# Editing a nanobody against a BPSL0761 family protein

The target, a BPSL0761 family protein from Burkholderiaceae (possibly one domain of it): MMTIPTERTKAVLDTRDFLKILSNAEEVTIPGLVQSVATSLLRHYPLVVDLDISASVLPSIWASPLTLERDEKGVARALRATFRTSTDRK

The starting nanobody: QVQLQESGGGLVQAGGSLRLSCAASGSTLRGALVGWYRQAPGKQRELVAVIFSDITDYADSVKGRFTISRDNAKNTVYLQMDSLRPEDTAVYYCNAILPEDPKRSYWGQGTQVTVSS

Folding the sequences together gives this model.
């Protein structure tokens, strides 16, 4: 079933609230509660494709998942070049 | 100031039903982790049911008999208790943990439920 926008928005807001609770609350001792909540939240949580589409329309807010991958490769290439230049210079 | 008020307790015969309410003031229960706990004389307080958003879970001893629910418009969480047994006799408390201050939990004063044979 396709997630409608209200379901997606609710999943994001509920996930934010649950993460706040988990970050500082006393340990919750009901067996499987965290797994149950996580499973339910994931049902309508934004997909990678939702982020890609959102980034194409609102690039000041979202980066494309592919852009994140390219940026990581660029940083690694730059670091290698820096190390090579440093050792070549004497 | 956040306050929780339980209501709906009382005396009921075994097999009967009660609906407990936990009404909040001073903050919304939207986004809160809300639980019902109970404590019988001489026993430790135990978790009975919990709700977060539309997600619920229950202690094994009450599954199939108790239902927790929330009405955000009334800022109230309910515990529908069906097929009550003498073992369910206890003071029932609601507890809330709010995302804006998760280090602090709020407790109501409790409501007495007594189930007679």
């Amino acid at each position: 079933m396709m997630t409608i926008p209200t379901e997606r928005t609710k999943a994001v807001l509920d996930t934010r609230d649950f993460l706040k609770i988990l970050s500082n609350a006393e340990e919750v001792t009901i067996p499987g509660l965290v797994q149950s909540v996580a499973t339910s939240l994931l049902r309508h949580y934004p997909l990678v494709v939702d982020l890609d589409i959102s980034a194409s329309v609102l690039p000041s807010i979202w980066a494309s998942p592919l852009t994140l991958e390219r940026d990581e490769k660029g940083v690694a290439r730059a670091l290698r070049a820096t190390f090579r230049t440093s050792t070549d210079r004497k | 100031q956040v306050q929780l008020q339980e209501s709906g307790g009382g005396l009921v015969q075994a097999g009967g039903s009660l609906r407990l309410s936990c009404a909040a003031s001073g903050s919304t229960l939207r986004g809160a982790l809300v639980g019902w706990y109970r404590q019988a004389p001489g026993k430790q307080r135990e978790l009975v049911a919990v709700i977060f958003s539309d997600i619920t879970d229950y202690a094994d001893s009450v599954k199939g008999r108790f239902t927790i629910s929330r009405d955000n418009a009334k800022n109230t969480v309910y515990l529908q208790m069906d097929s009550l047994r003498p073992e369910d006799t206890a003071v029932y408390y609601c507890n809330a943990i709010l995302p804006e201050d998760p280090k602090r939990s709020y407790w109501g004063q409790g409501t007495q439920v007594t189930v007679s044979s």

The site combines a helical surface with a loop running from Asn24 to Gly32. On the target's helices, nonpolar Phe18, Ile21, Leu33 and Val37 lie alongside charged Lys10, Asp14, Asp17 and Lys20. Numbering is sequential along each chain and follows no antibody scheme.

All structures and outcomes here are computed predictions, and none has been checked by experiment. Each round edits the baseline, meaning the best design so far.

## The nanobody's loops against the helical surface

If you tried S53N and L98I in the binder, what would you predict for binding? A decline, so the baseline stays. Ser53 in CDR2 hydrogen-bonds to target Lys10 and Asp14, while Leu98 in CDR3 only grazes target Ile21. The variant cannot be placed reliably on the target. Asparagine may fit those polar partners less well, but the two edits cannot be separated.

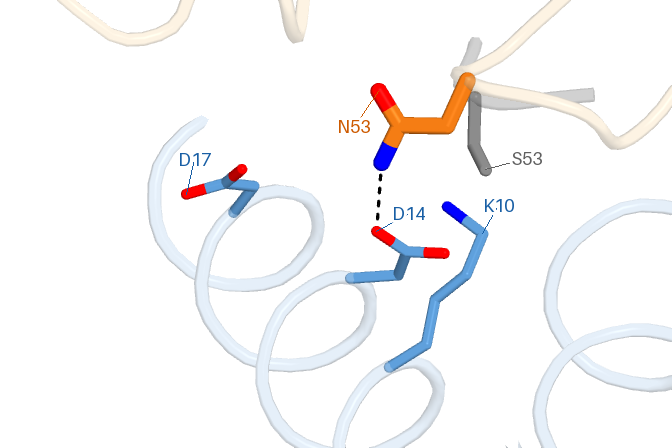
S53N beside target Lys10, Asp14 and Asp17, with the old side chain gray, the new one orange and target residues blue. In every panel, a dashed line is a polar contact in that particular model; the text counts only contacts that most of the models share.

Say we engineer G31N, F52L and P102H into the binder. Is the prediction a gain, a loss or no real change? A large loss, with no dependable bound structure. Phe52 in CDR2 rests against target Asp14, Asp17, Phe18, Ile21 and Val37, a broad patch that leucine may cover poorly. However, Pro102 in CDR3 also meets target Lys20, Ile21 and Asn24, and Gly31 in CDR1 skims the helix, so either could contribute.

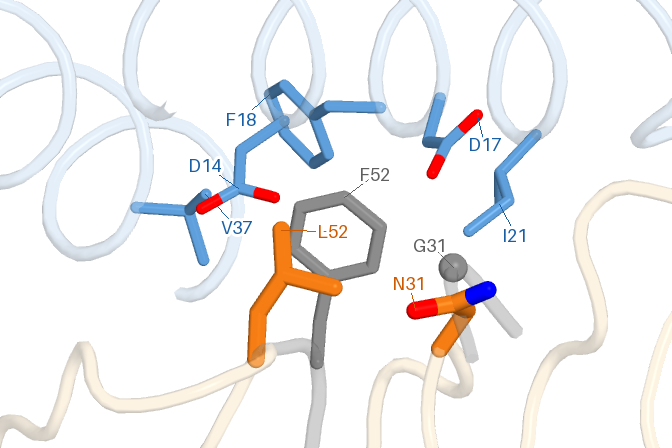
F52L and G31N with target Asp14, Asp17, Phe18, Ile21 and Val37.

Does the V50G, P99V, P102A variant improve predicted binding? No, it is about the same, and the baseline stays. In CDR2, glycine gives up Val50's packing against target Ile30 and Leu33. In CDR3, Val99 keeps proline's partners, while Ala102 leaves target Lys20 and forms a backbone hydrogen bond with Ala25. Binder Asp57 gains a bond to target Ser36, but binder Asp54 nears the like-charged target Asp14. These changes may cancel out.

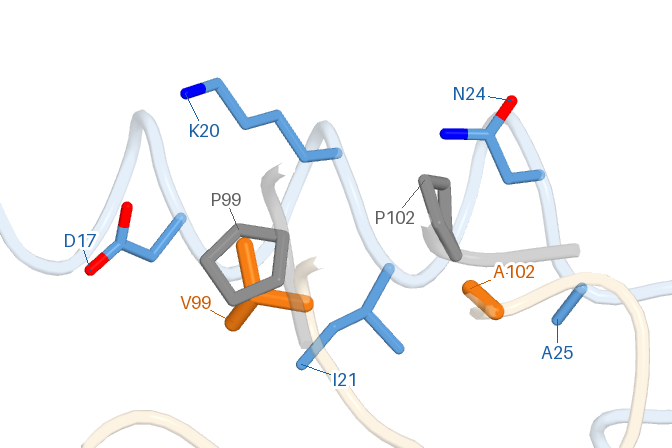
P102A and P99V with target Asp17, Lys20, Ile21, Asn24 and Ala25.

What would you anticipate from R30K, F52T and P99L? A large predicted decline, and the variant's position is uncertain. In the baseline, Arg30 of CDR1 only brushes target Asp14 and Asp17, while Pro99 lies against target Asp17, Lys20 and Ile21. This round again removes the binder's Phe52 ring, which suggests that its wide, flat surface matters, though other edits accompany its removal each time.

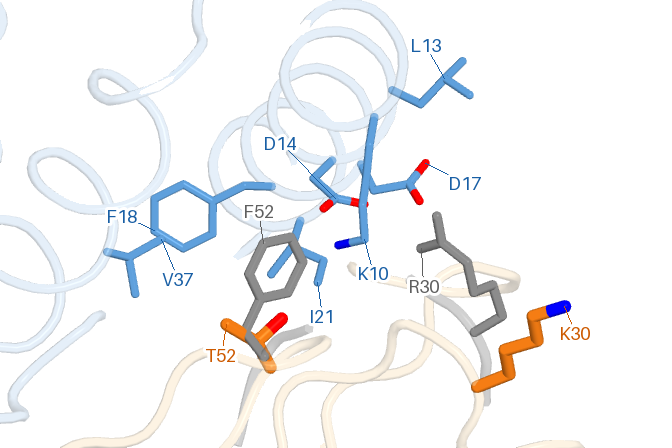
F52T and R30K with target residues including Asp14, Asp17, Phe18 and Val37.

Say we introduce G31F, L33T and D57N. Gain, loss or no real change? A large predicted loss, leaving no trustworthy new contacts to inspect. Binder Leu33 in CDR1 normally covers target Ile21, whereas Gly31 and CDR2's Asp57 hardly reach the target. A small polar threonine could weaken that nonpolar contact, or phenylalanine could crowd the space beside glycine.

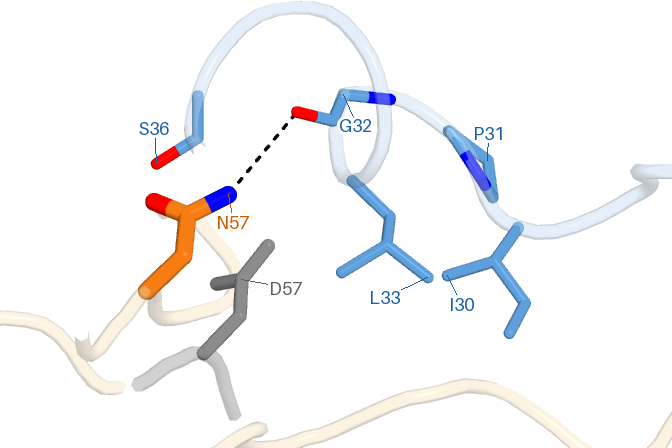
D57N with target Ile30, Pro31, Gly32, Leu33 and Ser36.

## CDR3, the target loop and the neighboring helices

Does the S53H, I97R, P102L variant improve predicted binding? Yes, and all three edits enter the baseline. His53 hydrogen-bonds to target Asp14 and Asp17, where serine reached Lys10 and Asp14. Arg97 in CDR3 preserves isoleucine's contact with target Ile21, extends to Glu26 and Val28, and bonds to the backbone of Glu26 and Glu27. Its hydrocarbon stem and positive tip seem suited to a nonpolar patch beside an acidic loop.

Leu102 keeps contact with target Lys20, leaves Ile21, and gains backbone-mediated hydrogen bonds with Asn24 and Ala25. Binder Asp101 and Arg104 now bond to target Asn24, and binder Ser105 to target Glu26. No single edit can take the credit.

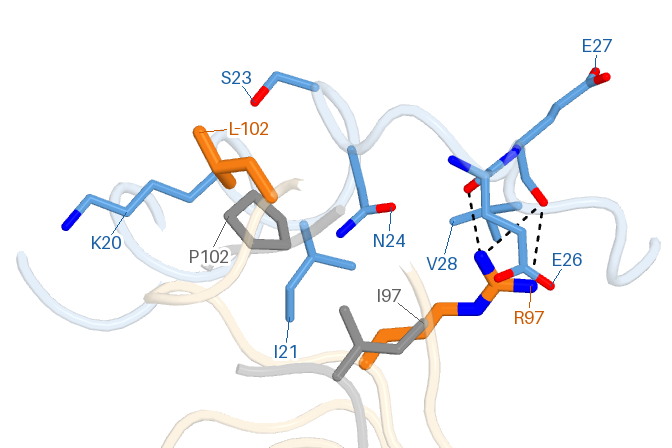
I97R and P102L with target Lys20, Ile21, Asn24, Glu26, Glu27 and Val28.

If you tried L33V and K103L, what would you expect? A steep predicted decline, with no reliable placement on the target. Binder Leu33 now touches both Ile21 and Leu33 of the target, and the shorter valine may fall short of them. Lys103 in CDR3 merely skirts the target loop, although losing its positive charge near target Glu26 could also matter.

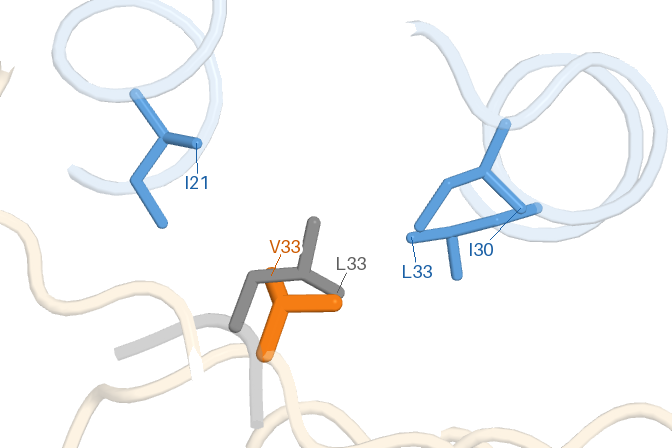
Binder L33V with target Ile21, Ile30 and Leu33.

Say we engineer in D101H and S105A. Gain, loss or no real change? A predicted loss. His101 retains the backbone hydrogen bond with target Asn24, but Ala105 loses serine's bonds to target Glu26. Binder Arg97 also loses its bond to Glu26, and binder Leu102 lets go of target Lys20 and Ala25. Removing the serine hydroxyl plausibly loosens this network, though histidine may share the blame.

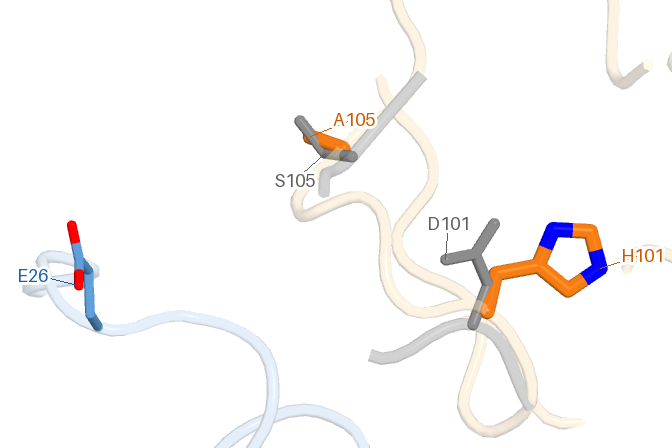
D101H and S105A with target Glu26.

Is the G31N, I55H, L102N variant an improvement? No, a predicted regression. Asn31 makes fuller contact with target Asp17, while His55 in CDR2 keeps target Ser40 and trades Val37 for Leu41. Asn102 holds none of leucine's contacts steadily, and binder Arg97 and Arg104 lose bonds to the target loop. The added contacts on the helices apparently cannot offset a looser CDR3.

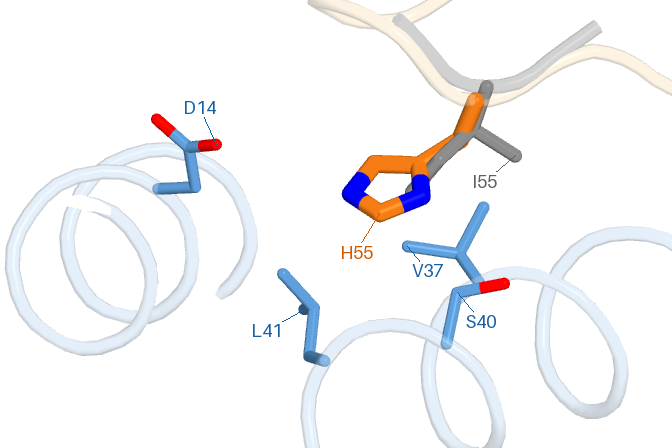
I55H with target Asp14, Val37, Ser40 and Leu41.

What outcome would you anticipate from A32S and P99S? A predicted improvement, and both edits are carried forward. Ser32 in CDR1 grazes target Ile21, just as alanine did. Ser99 keeps target Lys20 but gives up Asp17 and Ile21, and binder Phe52 also loses its packing against Ile21. The contacts do not explain this gain.

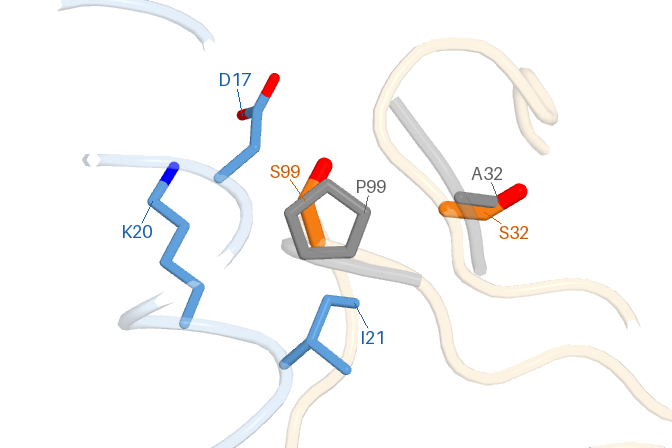
P99S and A32S with target Asp17, Lys20 and Ile21.

## The nonpolar patch and its polar borders

Say we make L33V, D54E and I55V. Gain, loss or no real change? A large predicted loss, with the bound arrangement unresolved. In the baseline, binder Leu33 spans target Ile21, Val28 and Leu33. In CDR2, Asp54 forms a salt bridge with target Lys10, and Ile55 sits on target Val37 and Ser40. Each edit preserves chemical character but changes size, suggesting that reach matters at one or more of these positions.

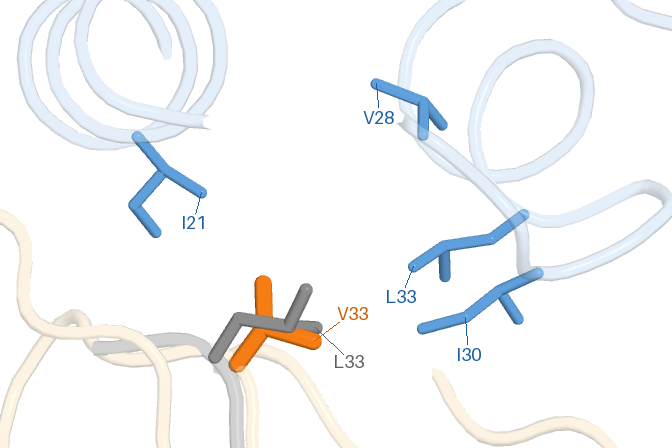
Binder L33V with target Ile21, Val28, Ile30 and Leu33.

Does the F52L, R97K, E100L variant improve predicted binding? No, it is a large regression, and no convincing complex emerges. It removes the Phe52 ring from target Asp17, Phe18 and Val37. Lysine keeps Arg97's charge but lacks the forked tip that probably bonds to the backbone of target Glu26 and Glu27. Glu100 in CDR3 has no lasting target contact, so the other two edits are likelier causes.

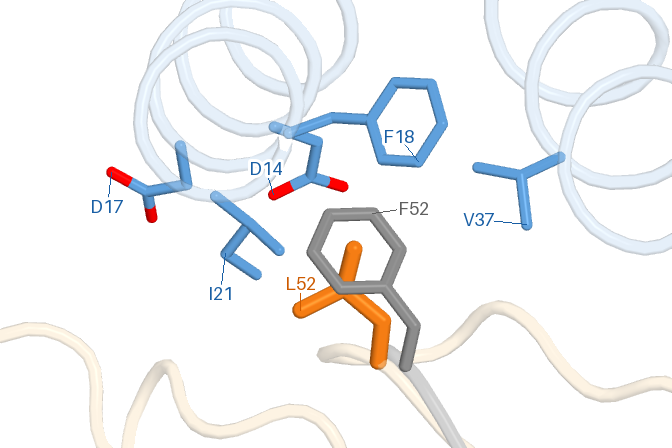
F52L with target Asp14, Asp17, Phe18, Ile21 and Val37.

If you tried L33Y, D54F and K103Q, what would you predict? A sharp decline, with a placement too uncertain to interpret. Tyrosine may be too bulky for the nonpolar niche that binder Leu33 fills. Phenylalanine cannot replace Asp54's salt bridge with target Lys10, and glutamine removes a charge that only brushes the target loop. Their separate effects are unknown.

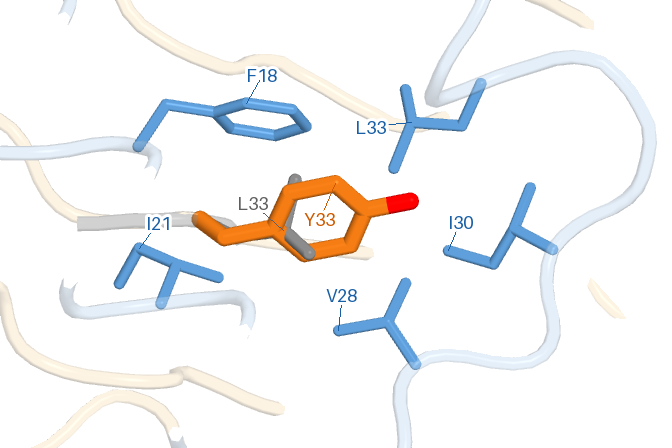
Binder L33Y, laid onto the earlier design's pose, with target Phe18, Ile21, Val28, Ile30 and Leu33.

## Along the target loop

Say we engineer D101E alone. Gain, loss or no real change? A predicted loss. Asp101 only lightly touches target Asn24 in this baseline, whereas Glu101 makes a backbone hydrogen bond with it. Binder Phe52 and Ser99 also gain packing against target Ile21 and Asp17, respectively. The contacts leave the loss unexplained, a reminder that adding them need not improve a design.

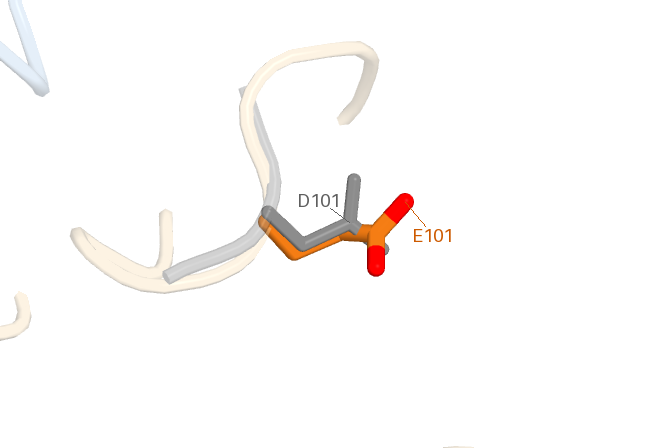
D101E, with no target residue close enough to be drawn.

Is the I55L, R97D, S105K variant an improvement? No, a severe predicted regression, without a credible bound structure. Aspartate replaces Arg97's long, positive side chain with a short, negative one near target Glu26 and Glu27, where repulsion seems likely. The variant also removes the Ser105 hydroxyl from beside target Glu26 and reshapes the side chain that meets target Val37 and Ser40.

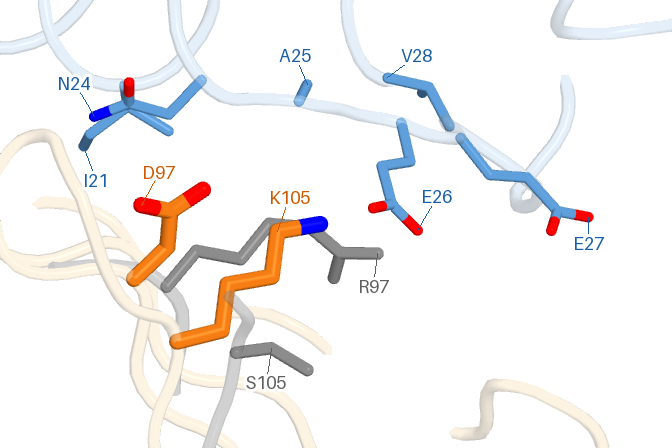
R97D and S105K with target Ile21, Asn24, Glu26, Glu27 and Val28.

If you tried D57L by itself, what would you expect? A predicted improvement, which becomes the baseline. Asp57 has no persistent target contact, but Leu57 settles against target Leu33, just beyond the loop. Because the edit comes alone, it earns the credit. The likely reason is that a nonpolar side chain covers this surface better than a charged one.

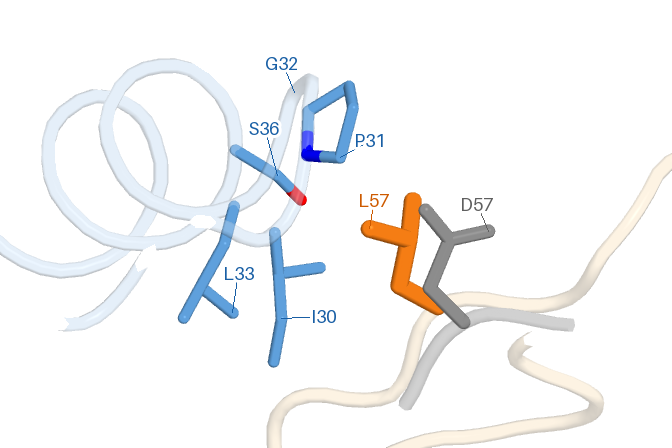
D57L with target Ile30, Pro31, Gly32, Leu33 and Ser36.

Say we introduce V50I and R104F. Gain, loss or no real change? A predicted loss, so neither is kept. Ile50 presses against target Ile30, which valine only grazes. However, Phe104 loses arginine's backbone hydrogen bond with target Asn24 and scarcely reaches Glu26. Binder Asp101 loses its bond to Asn24 too, and binder Leu33 parts from target Val28. Disturbing the loop contacts may outweigh the extra packing.

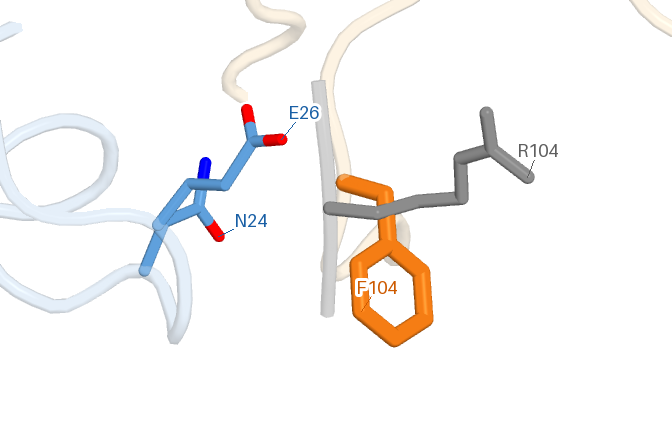
R104F with target Asn24 and Glu26.

## The whole interface

The best design carries A32S, S53H, D57L, I97R, P99S and P102L. It is predicted to be far better than the start, with moderate confidence in its interface.

Its sequence: QVQLQESGGGLVQAGGSLRLSCAASGSTLRGSLVGWYRQAPGKQRELVAVIFHDITLYADSVKGRFTISRDNAKNTVYLQMDSLRPEDTAVYYCNARLSEDLKRSYWGQGTQVTVSS

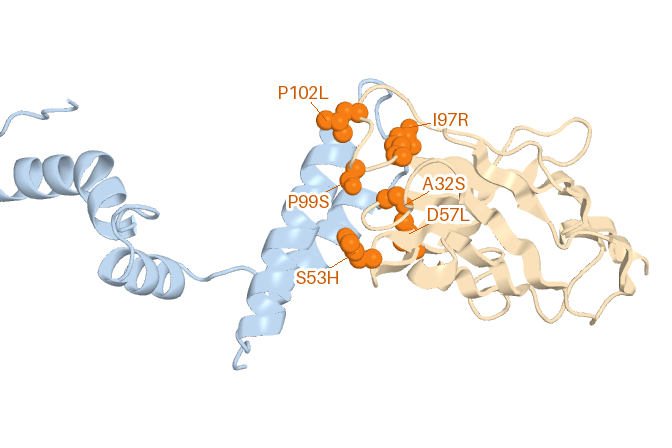
The final complex, with the target pale blue, the binder pale orange and side chains that differ from the start as orange spheres.

The predictions favor well-fitted nonpolar side chains over the target's hydrophobic surface: an aromatic ring at binder position 52, leucine at 33 and 57, and isoleucine at 55, with framework Leu47 against target Ile30. At the charged edge, they favor His53 bonding to target Asp14 and Asp17, and Asp54 pairing with target Lys10 despite the nearby Asp14.

Along the target loop, they favor a long hydrogen-bond donor at binder position 97, supplied by arginine, and a small hydroxyl side chain at 105. Binder Asp101, Leu102 and Arg104 add backbone-mediated bonds with target Asn24 and Ala25.

Only the preferences for leucine over aspartate at 57 and aspartate over glutamate at 101 rest on single edits. With that limit, the predictions argue against removing the ring at 52, shrinking or enlarging binder Leu33, replacing Arg97 with lysine or aspartate, or gaining packing elsewhere at the expense of CDR3's hydrogen bonds to the target loop.